Reading a Minibinder Interface, One Substitution at a Time

The target is a DsrE/DsrF-like family protein from Pseudoxanthobacter, shown here as a sequence that may be only one domain of it: MATGAARPIPAPPLRRTLASIAALALATFAMPNAAVAASKAATEAPSSRPGDKVYILIGQHDPIKFSNALKAGGDFLAAGSGKGRVFEIALTGRGILLAIPGSTTAQRDYIAAKRAHPELRLLVCKETADVLQKANKRRIPYLPGVRIAPCRDLLANYSKDGYQRALGF
The starting binder is a minibinder of 69 residues: MEEALAGVDLDVHRRIMKIRRRLERRDGRLPAAFDRLFERYSERSSRREVAGDDDEDEALLAEFEALLD

Predicted starting complex, target first:
Amino acid sequence: MATGAARPIPAPPLRRTLASIAALALATFAMPNAAVAASKAATEAPSSRPGDKVYILIGQHDPIKFSNALKAGGDFLAAGSGKGRVFEIALTGRGILLAIPGSTTAQRDYIAAKRAHPELRLLVCKETADVLQKANKRRIPYLPGVRIAPCRDLLANYSKDGYQRALGF
Amino acid sequence: MEEALAGVDLDVHRRIMKIRRRLERRDGRLPAAFDRLFERYSERSSRREVAGDDDEDEALLAEFEALLD
Repeated sequence: MATGAARPIPAPPLRRTLASIAALALATFAMPNAAVAASKAATEAPSSRPGDKVYILIGQHDPIKFSNALKAGGDFLAAGSGKGRVFEIALTGRGILLAIPGSTTAQRDYIAAKRAHPELRLLVCKETADVLQKANKRRIPYLPGVRIAPCRDLLANYSKDGYQRALGF
Repeated sequence: MEEALAGVDLDVHRRIMKIRRRLERRDGRLPAAFDRLFERYSERSSRREVAGDDDEDEALLAEFEALLD
């Protein structure tokens, strides 16, 4: 059986600053973390492998950067389907406004990305959320699937839990 | 961790984002004037210690609304 025909792999779009970098956040770290994710919306993932857990930090209200991160995260999760991949967007500072209905123009992008990739996670910094709630004297609703958690030791906790940071967005 | 949200009036912020969506729908992109106004708004709301009791928010909103004309 002769199978000399190879189809070219579609070129990734060049509009992003090497969006495939998240996919290249490669096998430089070996971290089995599946047992730690008790709060993963009851969806159990297979054991993690090196480079399977990625996060990005967004500290400013930048809906374009948020949408780009959602797309890159979706591509990363799709490329490792069934491998227990996790992509987390952590919102700190003014970035938490991206997770509040009506405070972002990327809400549709988030809803679509989360529906397509349940492993995509959105974290809101609790300390910052508390400041905003106090300033506005009301309970503040967030987008569906948002996790509000302390962020004082966020980077150290990601490192301890085997996450690699995505850069270049 | 220093948080620059104590001065953010969420109702004002949401009104600005509504104007942003309208401009994007109308023009297919944001004019540079929006980005300059939003930088002023962000700088001001980041520096003030208390949200929501400031006539400057309404003046800025009027400038944002003028972009829709």

Every structure and every outcome below is a computed prediction; nothing here has been measured at the bench.

The site on the target combines helices and loops. Its helices offer a nonpolar surface (Ile96, Leu97, Val131, Leu132, Ala135) with charged and polar residues around it, among them Arg94, Glu127, Thr128 and Asn136. Its loops add His61, the stretch from Ile100 to Thr105, and Arg138, Ile140 and Pro141. The binder meets this surface with three helices. In the starting model, binder Leu5 on helix 1 packs against the target's helices. On helix 2, Leu10 sits on target Ile100 and Ile140, Asp11 forms a salt bridge with target Arg138, and His13, Arg14 and Met17 face the loops. On helix 3, Ser45 and Ser46 hydrogen-bond to target Arg94. Each design below changes one or two binder residues in the incumbent, the best design so far. Try to guess each result before reading on.

The first design puts phenylalanine in place of His13 on helix 2. The histidine packs on target His61, Leu97 and Ser103, and its side chain also hydrogen-bonds to His61 and to the backbone of Ser103. In the presence of phenylalanine, binding to the target is predicted to be enhanced, and this design becomes the incumbent. Phe13 gives up both hydrogen bonds yet packs on the same three target residues. A plausible reason is that a nonpolar aromatic ring suits Leu97 and the ring of His61 better than a polar one.

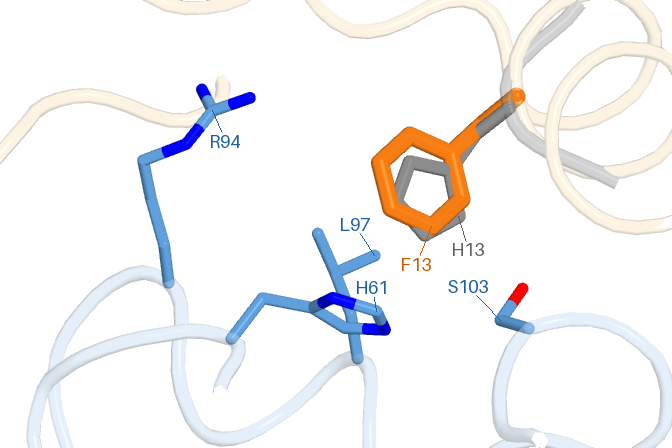
Phenylalanine in place of His13, with the old side chain in gray, the new one in orange and target residues His61, Arg94, Leu97 and Ser103 in blue. In every panel, a dashed line is a polar contact in that particular model; some don't hold up in repeat predictions, and the text doesn't count them.

Next, phenylalanine replaces Ser45 on helix 3, where the small serine side chain hydrogen-bonds to target Arg94. Probably, this substitution leaves the binder binding the target less tightly, so the incumbent stays. Phe45 packs on target Arg94 and Leu97, and the backbone of binder Ser42 picks up a hydrogen bond to Arg94. The likely cost is the serine's own hydrogen bond, which a phenylalanine side chain cannot make.

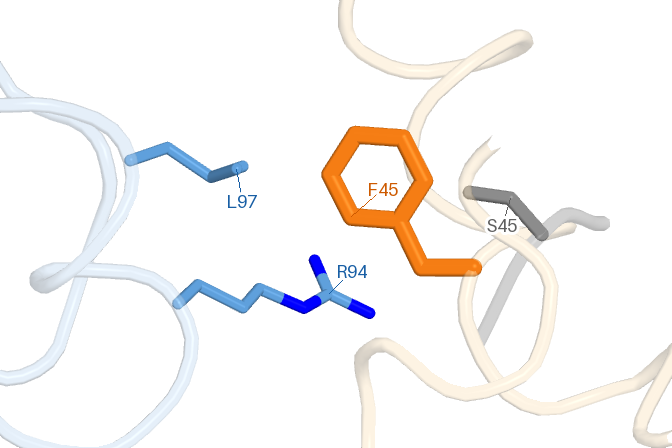
Phenylalanine in place of Ser45, near target residues Arg94 and Leu97.

The following design carries two substitutions: threonine in place of Glu3 and tyrosine in place of Leu10. Glu3 has no steady contact with the target. Leu10 packs on target Ile100, Leu132, Asn136 and Ile140, while its backbone hydrogen-bonds to Asn136. Per the model, binding relative to the incumbent moves sharply downward, and the pair is dropped. Tyr10 keeps the backbone hydrogen bond and reaches target Arg138 and Pro141, but binder Arg14 loses its hydrogen bond to the backbone of Pro101. The larger side chain may disturb its neighbors, though the two changes were never separated.

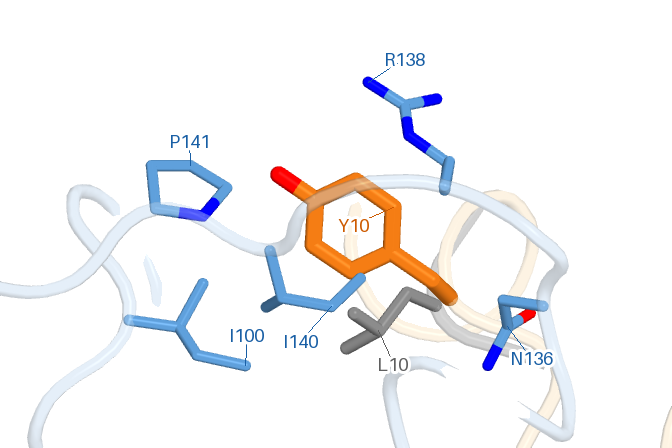
Tyrosine in place of Leu10, with the old binder laid onto the new pose, near target residues Ile100, Asn136, Arg138, Ile140 and Pro141.

Now glutamate takes the place of Ala6 on helix 1, a small residue that only grazes target Val131 and Ala135. My guess, following the model, is that this substitution weakens binding; the incumbent is kept. Glu6 packs on Val131, which probably sets a negative charge against a nonpolar side chain with nothing to balance it.

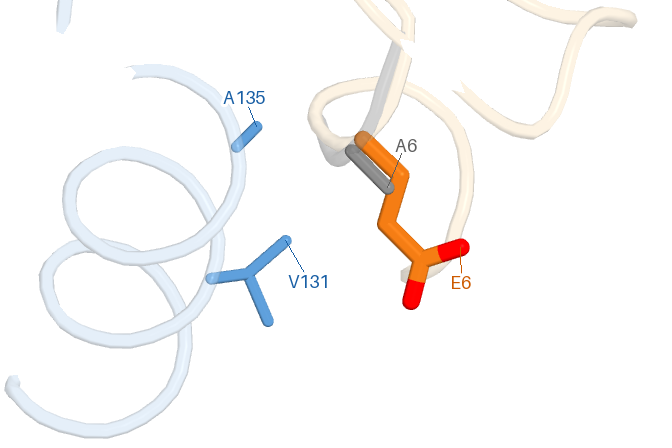
Glutamate in place of Ala6, beside target residues Val131 and Ala135.

Leucine then replaces Met17 on helix 2, whose long, flexible side chain packs on target His61 and Ser103. The mutation is predicted to compromise affinity for the target severely, and it is not carried forward. Leu17 packs on Thr104 instead, and binder residues Phe13, Arg14 and Arg21 each lose a packing contact in the same loop region. Leucine is nonpolar too, so the shorter reach of its side chain is the likelier problem.

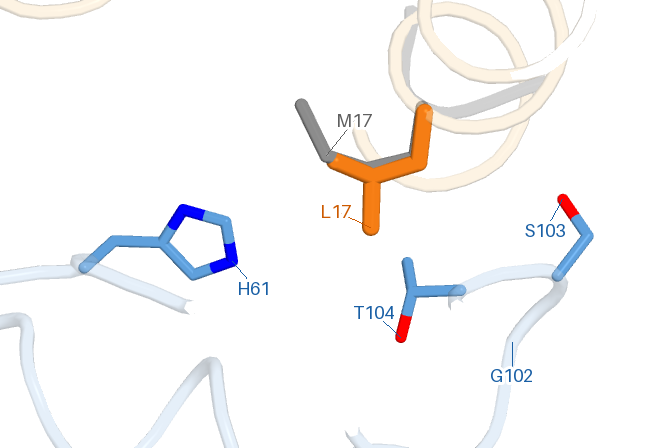
Leucine in place of Met17, near target residues His61, Gly102, Ser103 and Thr104.

Another pair follows: serine in place of Leu5 and tryptophan in place of Arg21. Leu5 packs on target Arg94, Ile96, Leu97, Thr128 and Leu132, and Arg21 packs on Thr105.
annotation // serine for Leu5, tryptophan for Arg21 // probably a much worse binder.
The incumbent remains. The model does not place either new side chain reliably, so their contacts cannot be read. Swapping a greasy leucine for a small polar serine on a nonpolar surface is a reasonable suspect, but the tryptophan may share the blame.

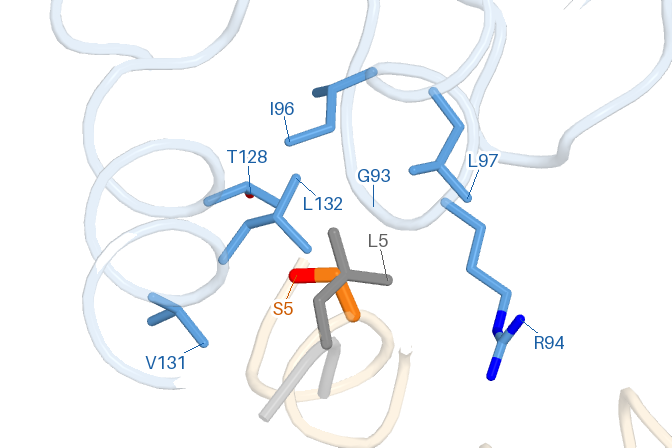
Serine in place of Leu5, near target residues Gly93, Arg94, Ile96, Leu97, Thr128, Val131 and Leu132.

The next design combines aspartate in place of Glu3, which has no steady contact, with valine in place of Ser45, which hydrogen-bonds to target Arg94. In the presence of both, predicted binding to the target appears greatly diminished, and the incumbent holds. Asp3 touches nothing steadily, and neither does Val45. Valine's side chain cannot hydrogen-bond to Arg94, which fits the earlier phenylalanine result at this position, although the pair leaves the share of each change open.

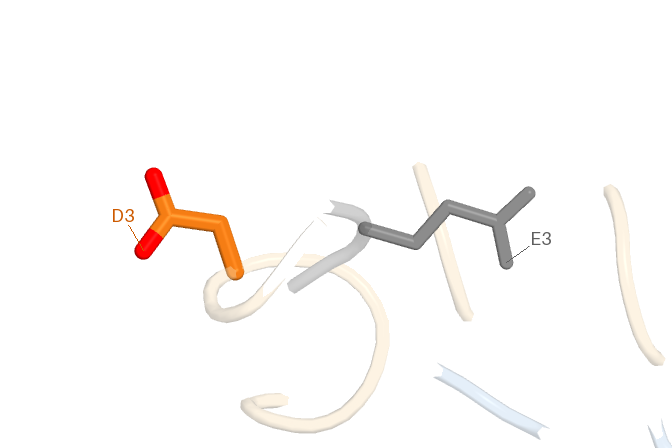
Aspartate in place of Glu3, with the old binder laid onto the new pose and no target residue close enough to be drawn.

Tyrosine in place of Ser42 comes next. This helix 3 serine makes only a slight contact with target Arg94. Probably, the substitution leaves the binder binding the target far less tightly, so it is set aside. Tyr42 packs on Arg94 and Leu97, but the hydrogen bond from binder Ser45 to Arg94 disappears. The bulky ring seems to gain its contacts at a neighbor's expense.

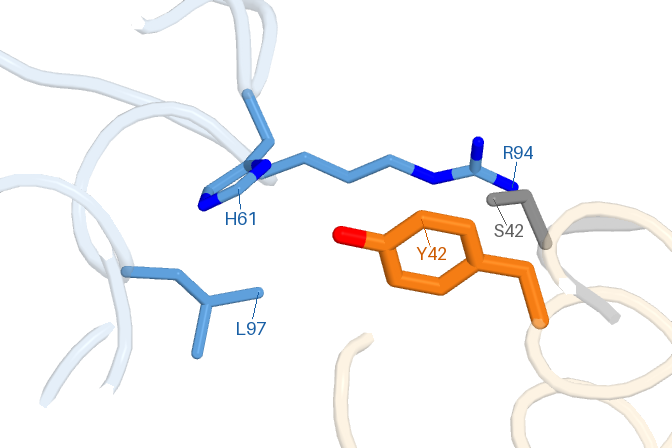
Tyrosine in place of Ser42, near target residues His61, Arg94 and Leu97.

Glutamine in place of Arg20 removes a positive charge from helix 2, where the arginine lightly touches target Pro63 and Thr105. Per the model, binding after this substitution moves far downward relative to the incumbent, which stays. Gln20 has no steady contact, and binder Arg14 no longer packs on Gly102. Such modest losses do not explain so large a drop.

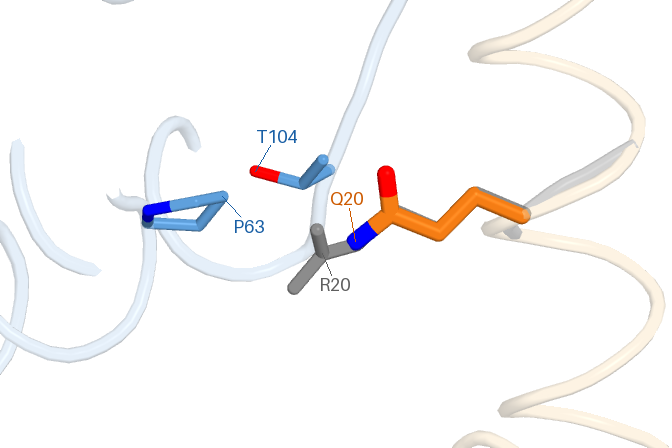
Glutamine in place of Arg20, with the old binder laid onto the new pose, near target residues Pro63 and Thr104.

Position 10 returns, this time with aspartate in place of Leu10. The leucine still packs on target Ile100, Leu132, Asn136 and Ile140, with its backbone hydrogen-bonded to Asn136. My guess, again from the model, is that this substitution weakens binding, and the incumbent is unchanged. The binder settles in a different pose, with Asp10 against Ala135. A charged side chain is probably a poor match for the nonpolar contacts leucine makes, though the shifted pose blurs any residue-by-residue comparison.

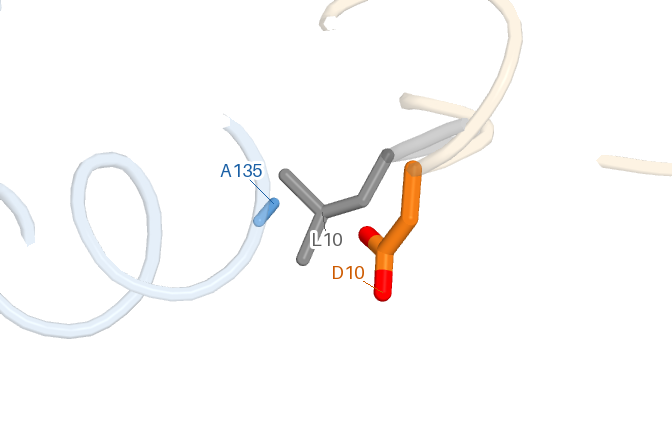
Aspartate in place of Leu10, with the old binder laid onto the new pose, near target residue Ala135.

Glycine in place of Ala4 trims helix 1 where the alanine lightly touches target Arg94. The mutation is predicted to spare affinity for the target, leaving it about the same, and the incumbent is retained. The backbone of Gly4 hydrogen-bonds to Arg94, an interaction that needs no side chain, which may be why so little changes.

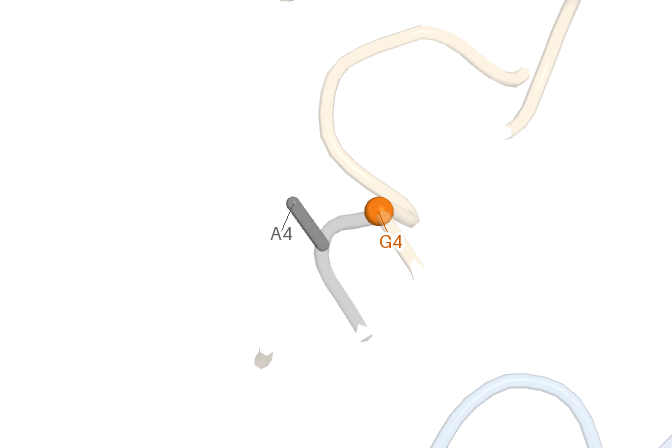
Glycine in place of Ala4, with no target residue close enough to be drawn.

Two helix 1 substitutions now arrive together: proline in place of Glu2, which has no steady contact, and valine in place of Leu5, which packs on target Arg94, Ile96, Leu97, Thr128 and Leu132.
annotation // proline for Glu2, valine for Leu5 // probably a better binder.
This design becomes the new incumbent. Pro2 packs on target Glu127, Thr128 and Val131. Val5 keeps Arg94, Thr128 and Leu132, adds Val131, and lets go of Ile96 and Leu97. The extra nonpolar contact near the start of the helix may help, but the two changes cannot be credited separately.

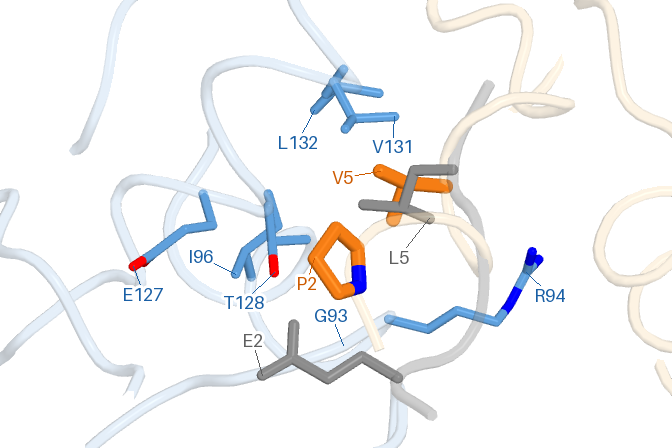
Valine in place of Leu5 and proline in place of Glu2, near target residues Gly93, Arg94, Ile96, Glu127, Thr128, Val131 and Leu132.

On this new background, isoleucine replaces Leu10 and leucine replaces Arg14. Leu10 packs on target Ile100 and Ile140 and holds its backbone hydrogen bond to Asn136. Arg14's side chain hydrogen-bonds to the backbone of Pro101 but lies near the like charge of Arg138. In the presence of both substitutions, predicted binding to the target appears unaffected, and the incumbent stays. Ile10 keeps the backbone hydrogen bond and packs on Ile100 and Asn136, while Leu14 packs on Ile100, Gly102 and Ser103. New nonpolar packing may offset the lost hydrogen bond.

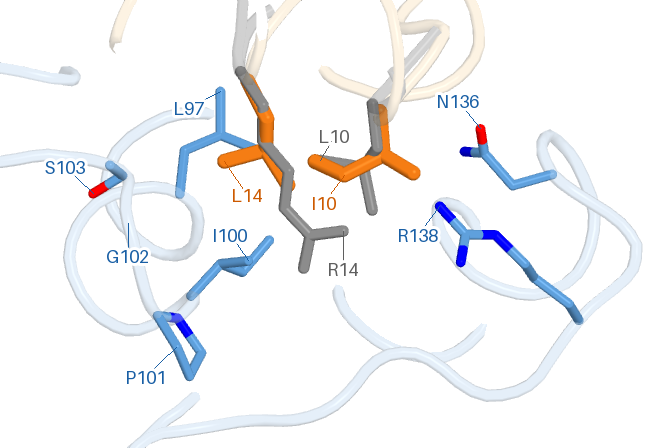
Isoleucine in place of Leu10 and leucine in place of Arg14, near target residues Leu97, Ile100, Pro101, Gly102, Ser103, Asn136 and Arg138.

Valine in place of Ile19 shortens a helix 2 side chain that has no steady contact with the target. Probably, this leaves the binder binding the target just as tightly, and the incumbent is kept. Val19 makes no steady contact either, so a small change between two similar nonpolar residues has little to act on.

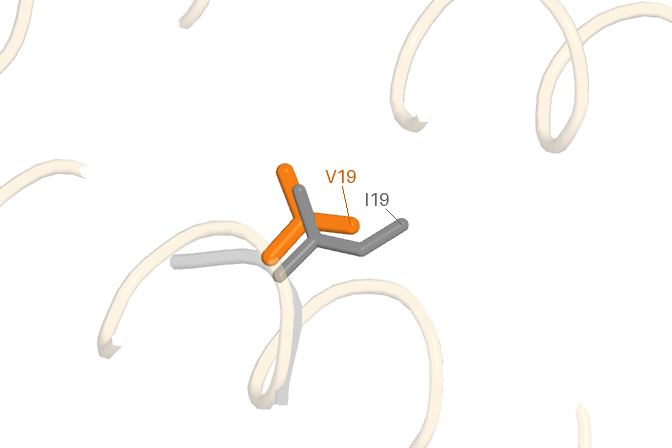
Valine in place of Ile19, with no target residue close enough to be drawn.

The next pair enlarges helix 1: leucine in place of Ala4, which packs on target Arg94 and hydrogen-bonds to it through its backbone, and isoleucine in place of Val5, which packs on Arg94, Thr128, Val131 and Leu132. Per the model, binding relative to the incumbent moves downward, so neither change is carried forward. Leu4 keeps the backbone hydrogen bond and Ile5 gains Ile96 and Leu97, but binder Pro2 loses all its packing on Glu127, Thr128 and Val131. The added bulk may crowd Pro2 out, though which residue does so is unresolved.

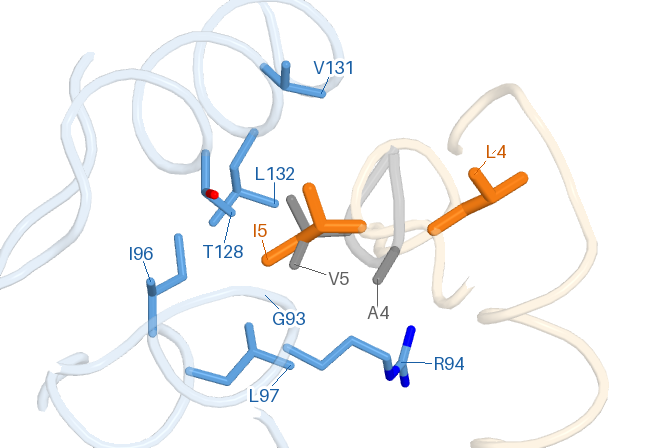
Isoleucine in place of Val5 and leucine in place of Ala4, near target residues Gly93, Arg94, Ile96, Leu97, Thr128, Val131 and Leu132.

Arginine in place of Ala6 revisits the spot where alanine grazes target Val131 and Ala135. My guess, on the model's evidence, is that this substitution leaves binding about unchanged; the incumbent remains. Arg6 touches the same two residues just as lightly. Unlike the earlier glutamate, its charge is not pressed against Val131, which may be why it is tolerated.

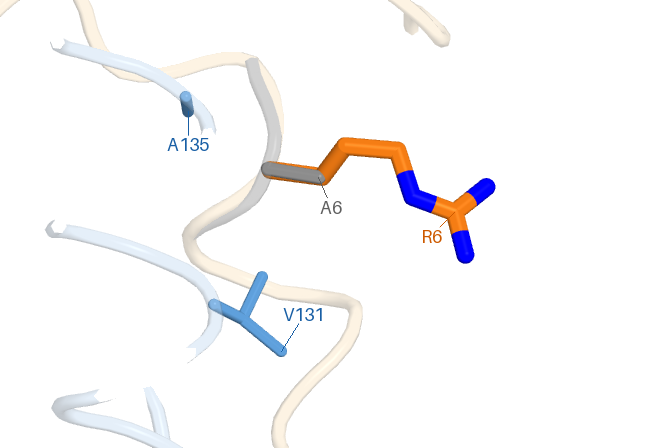
Arginine in place of Ala6, beside target residues Val131 and Ala135.

Asparagine in place of Phe38 swaps an aromatic ring on helix 3 for a smaller polar side chain. The phenylalanine makes a slight contact with target His61. The mutation is predicted to compromise affinity for the target, and the incumbent stands. Asn38 has no steady contact, and a new hydrogen bond from binder Ser42 to Arg94 does not appear to make up for the change. Losing the nonpolar ring beside His61 is the likely reason.

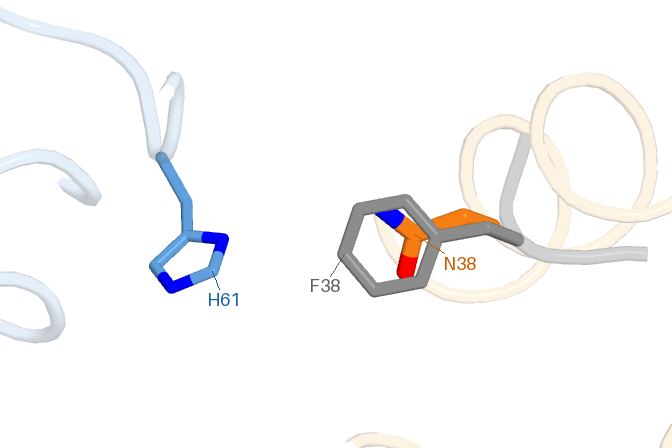
Asparagine in place of Phe38, near target residue His61.

Threonine in place of Met17 tests helix 2 once more, where the methionine packs on target His61 and Ser103.
annotation // threonine for Met17 // probably a worse binder.
The incumbent is kept. Thr17 still packs on Ser103 but loses His61, as leucine did at this position. Its short side chain probably cannot cover both.

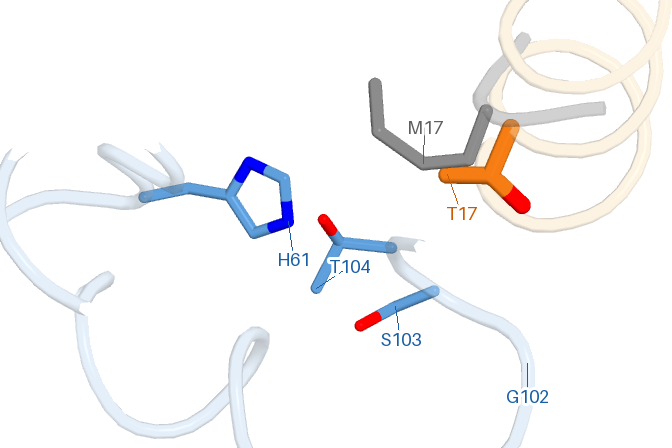
Threonine in place of Met17, near target residues His61, Gly102, Ser103 and Thr104.

Finally, glutamine replaces Met1, which lightly touches target Gly93 and Thr128 from the binder's loose front end. In the presence of glutamine, predicted binding to the target appears unaffected, and the incumbent is not replaced. Gln1 makes equally light contact with Thr92 and Gly93, so there was little at this position to gain or lose.

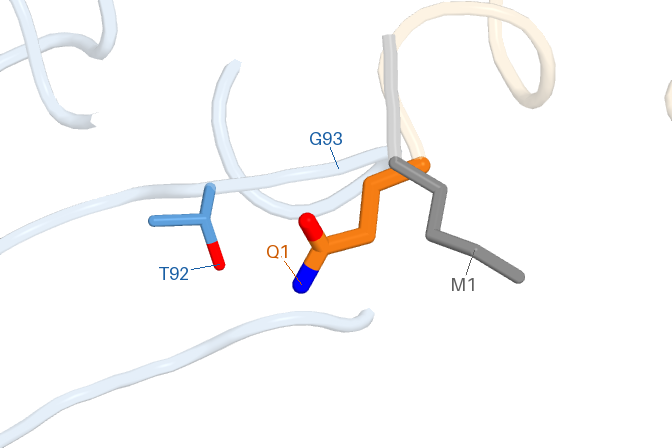
Glutamine in place of Met1, near target residues Thr92 and Gly93.

The best design overall is therefore the one carrying Pro2, Val5 and Phe13, predicted to bind far better than the starting binder: MPEAVAGVDLDVFRRIMKIRRRLERRDGRLPAAFDRLFERYSERSSRREVAGDDDEDEALLAEFEALLD

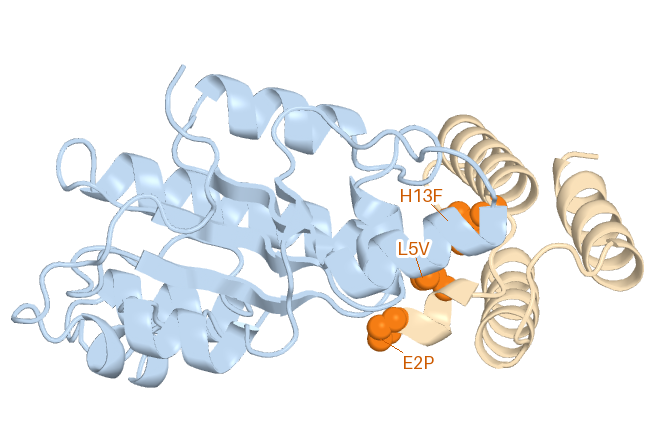
The whole final complex, with the target in pale blue, the binder in pale orange and the side chains that differ from the start as orange spheres.

What does this target want from a binder? On helix 1, the predictions favor compact nonpolar residues: proline at position 2 and valine at position 5, which were tested only as a pair. Enlarging positions 4 and 5 together is disfavored, and so is a negative charge at position 6, where alanine or arginine serves equally well. On helix 2, position 10 favors a medium-sized aliphatic residue against Ile100. Leucine serves, isoleucine was tolerated alongside a second change, and aspartate is disfavored, as is tyrosine in its one paired test. Position 13 favors phenylalanine over histidine, against His61 and Leu97. Position 17 favors methionine, since both shorter replacements lose His61. Arginine at position 20 is worth keeping, even though its contacts do not show why.

On helix 3, the predictions favor a serine at position 45 that can hydrogen-bond to target Arg94, a small residue at position 42 that leaves that bond alone, and an aromatic at position 38 near His61. Packing a large ring onto Arg94 is no substitute for the hydrogen bond. The salt bridge between binder Asp11 and target Arg138 persists in the final model but was never tested, so its worth remains open. Positions 1 and 19, with little or no contact, tolerated the changes tried and offer little leverage.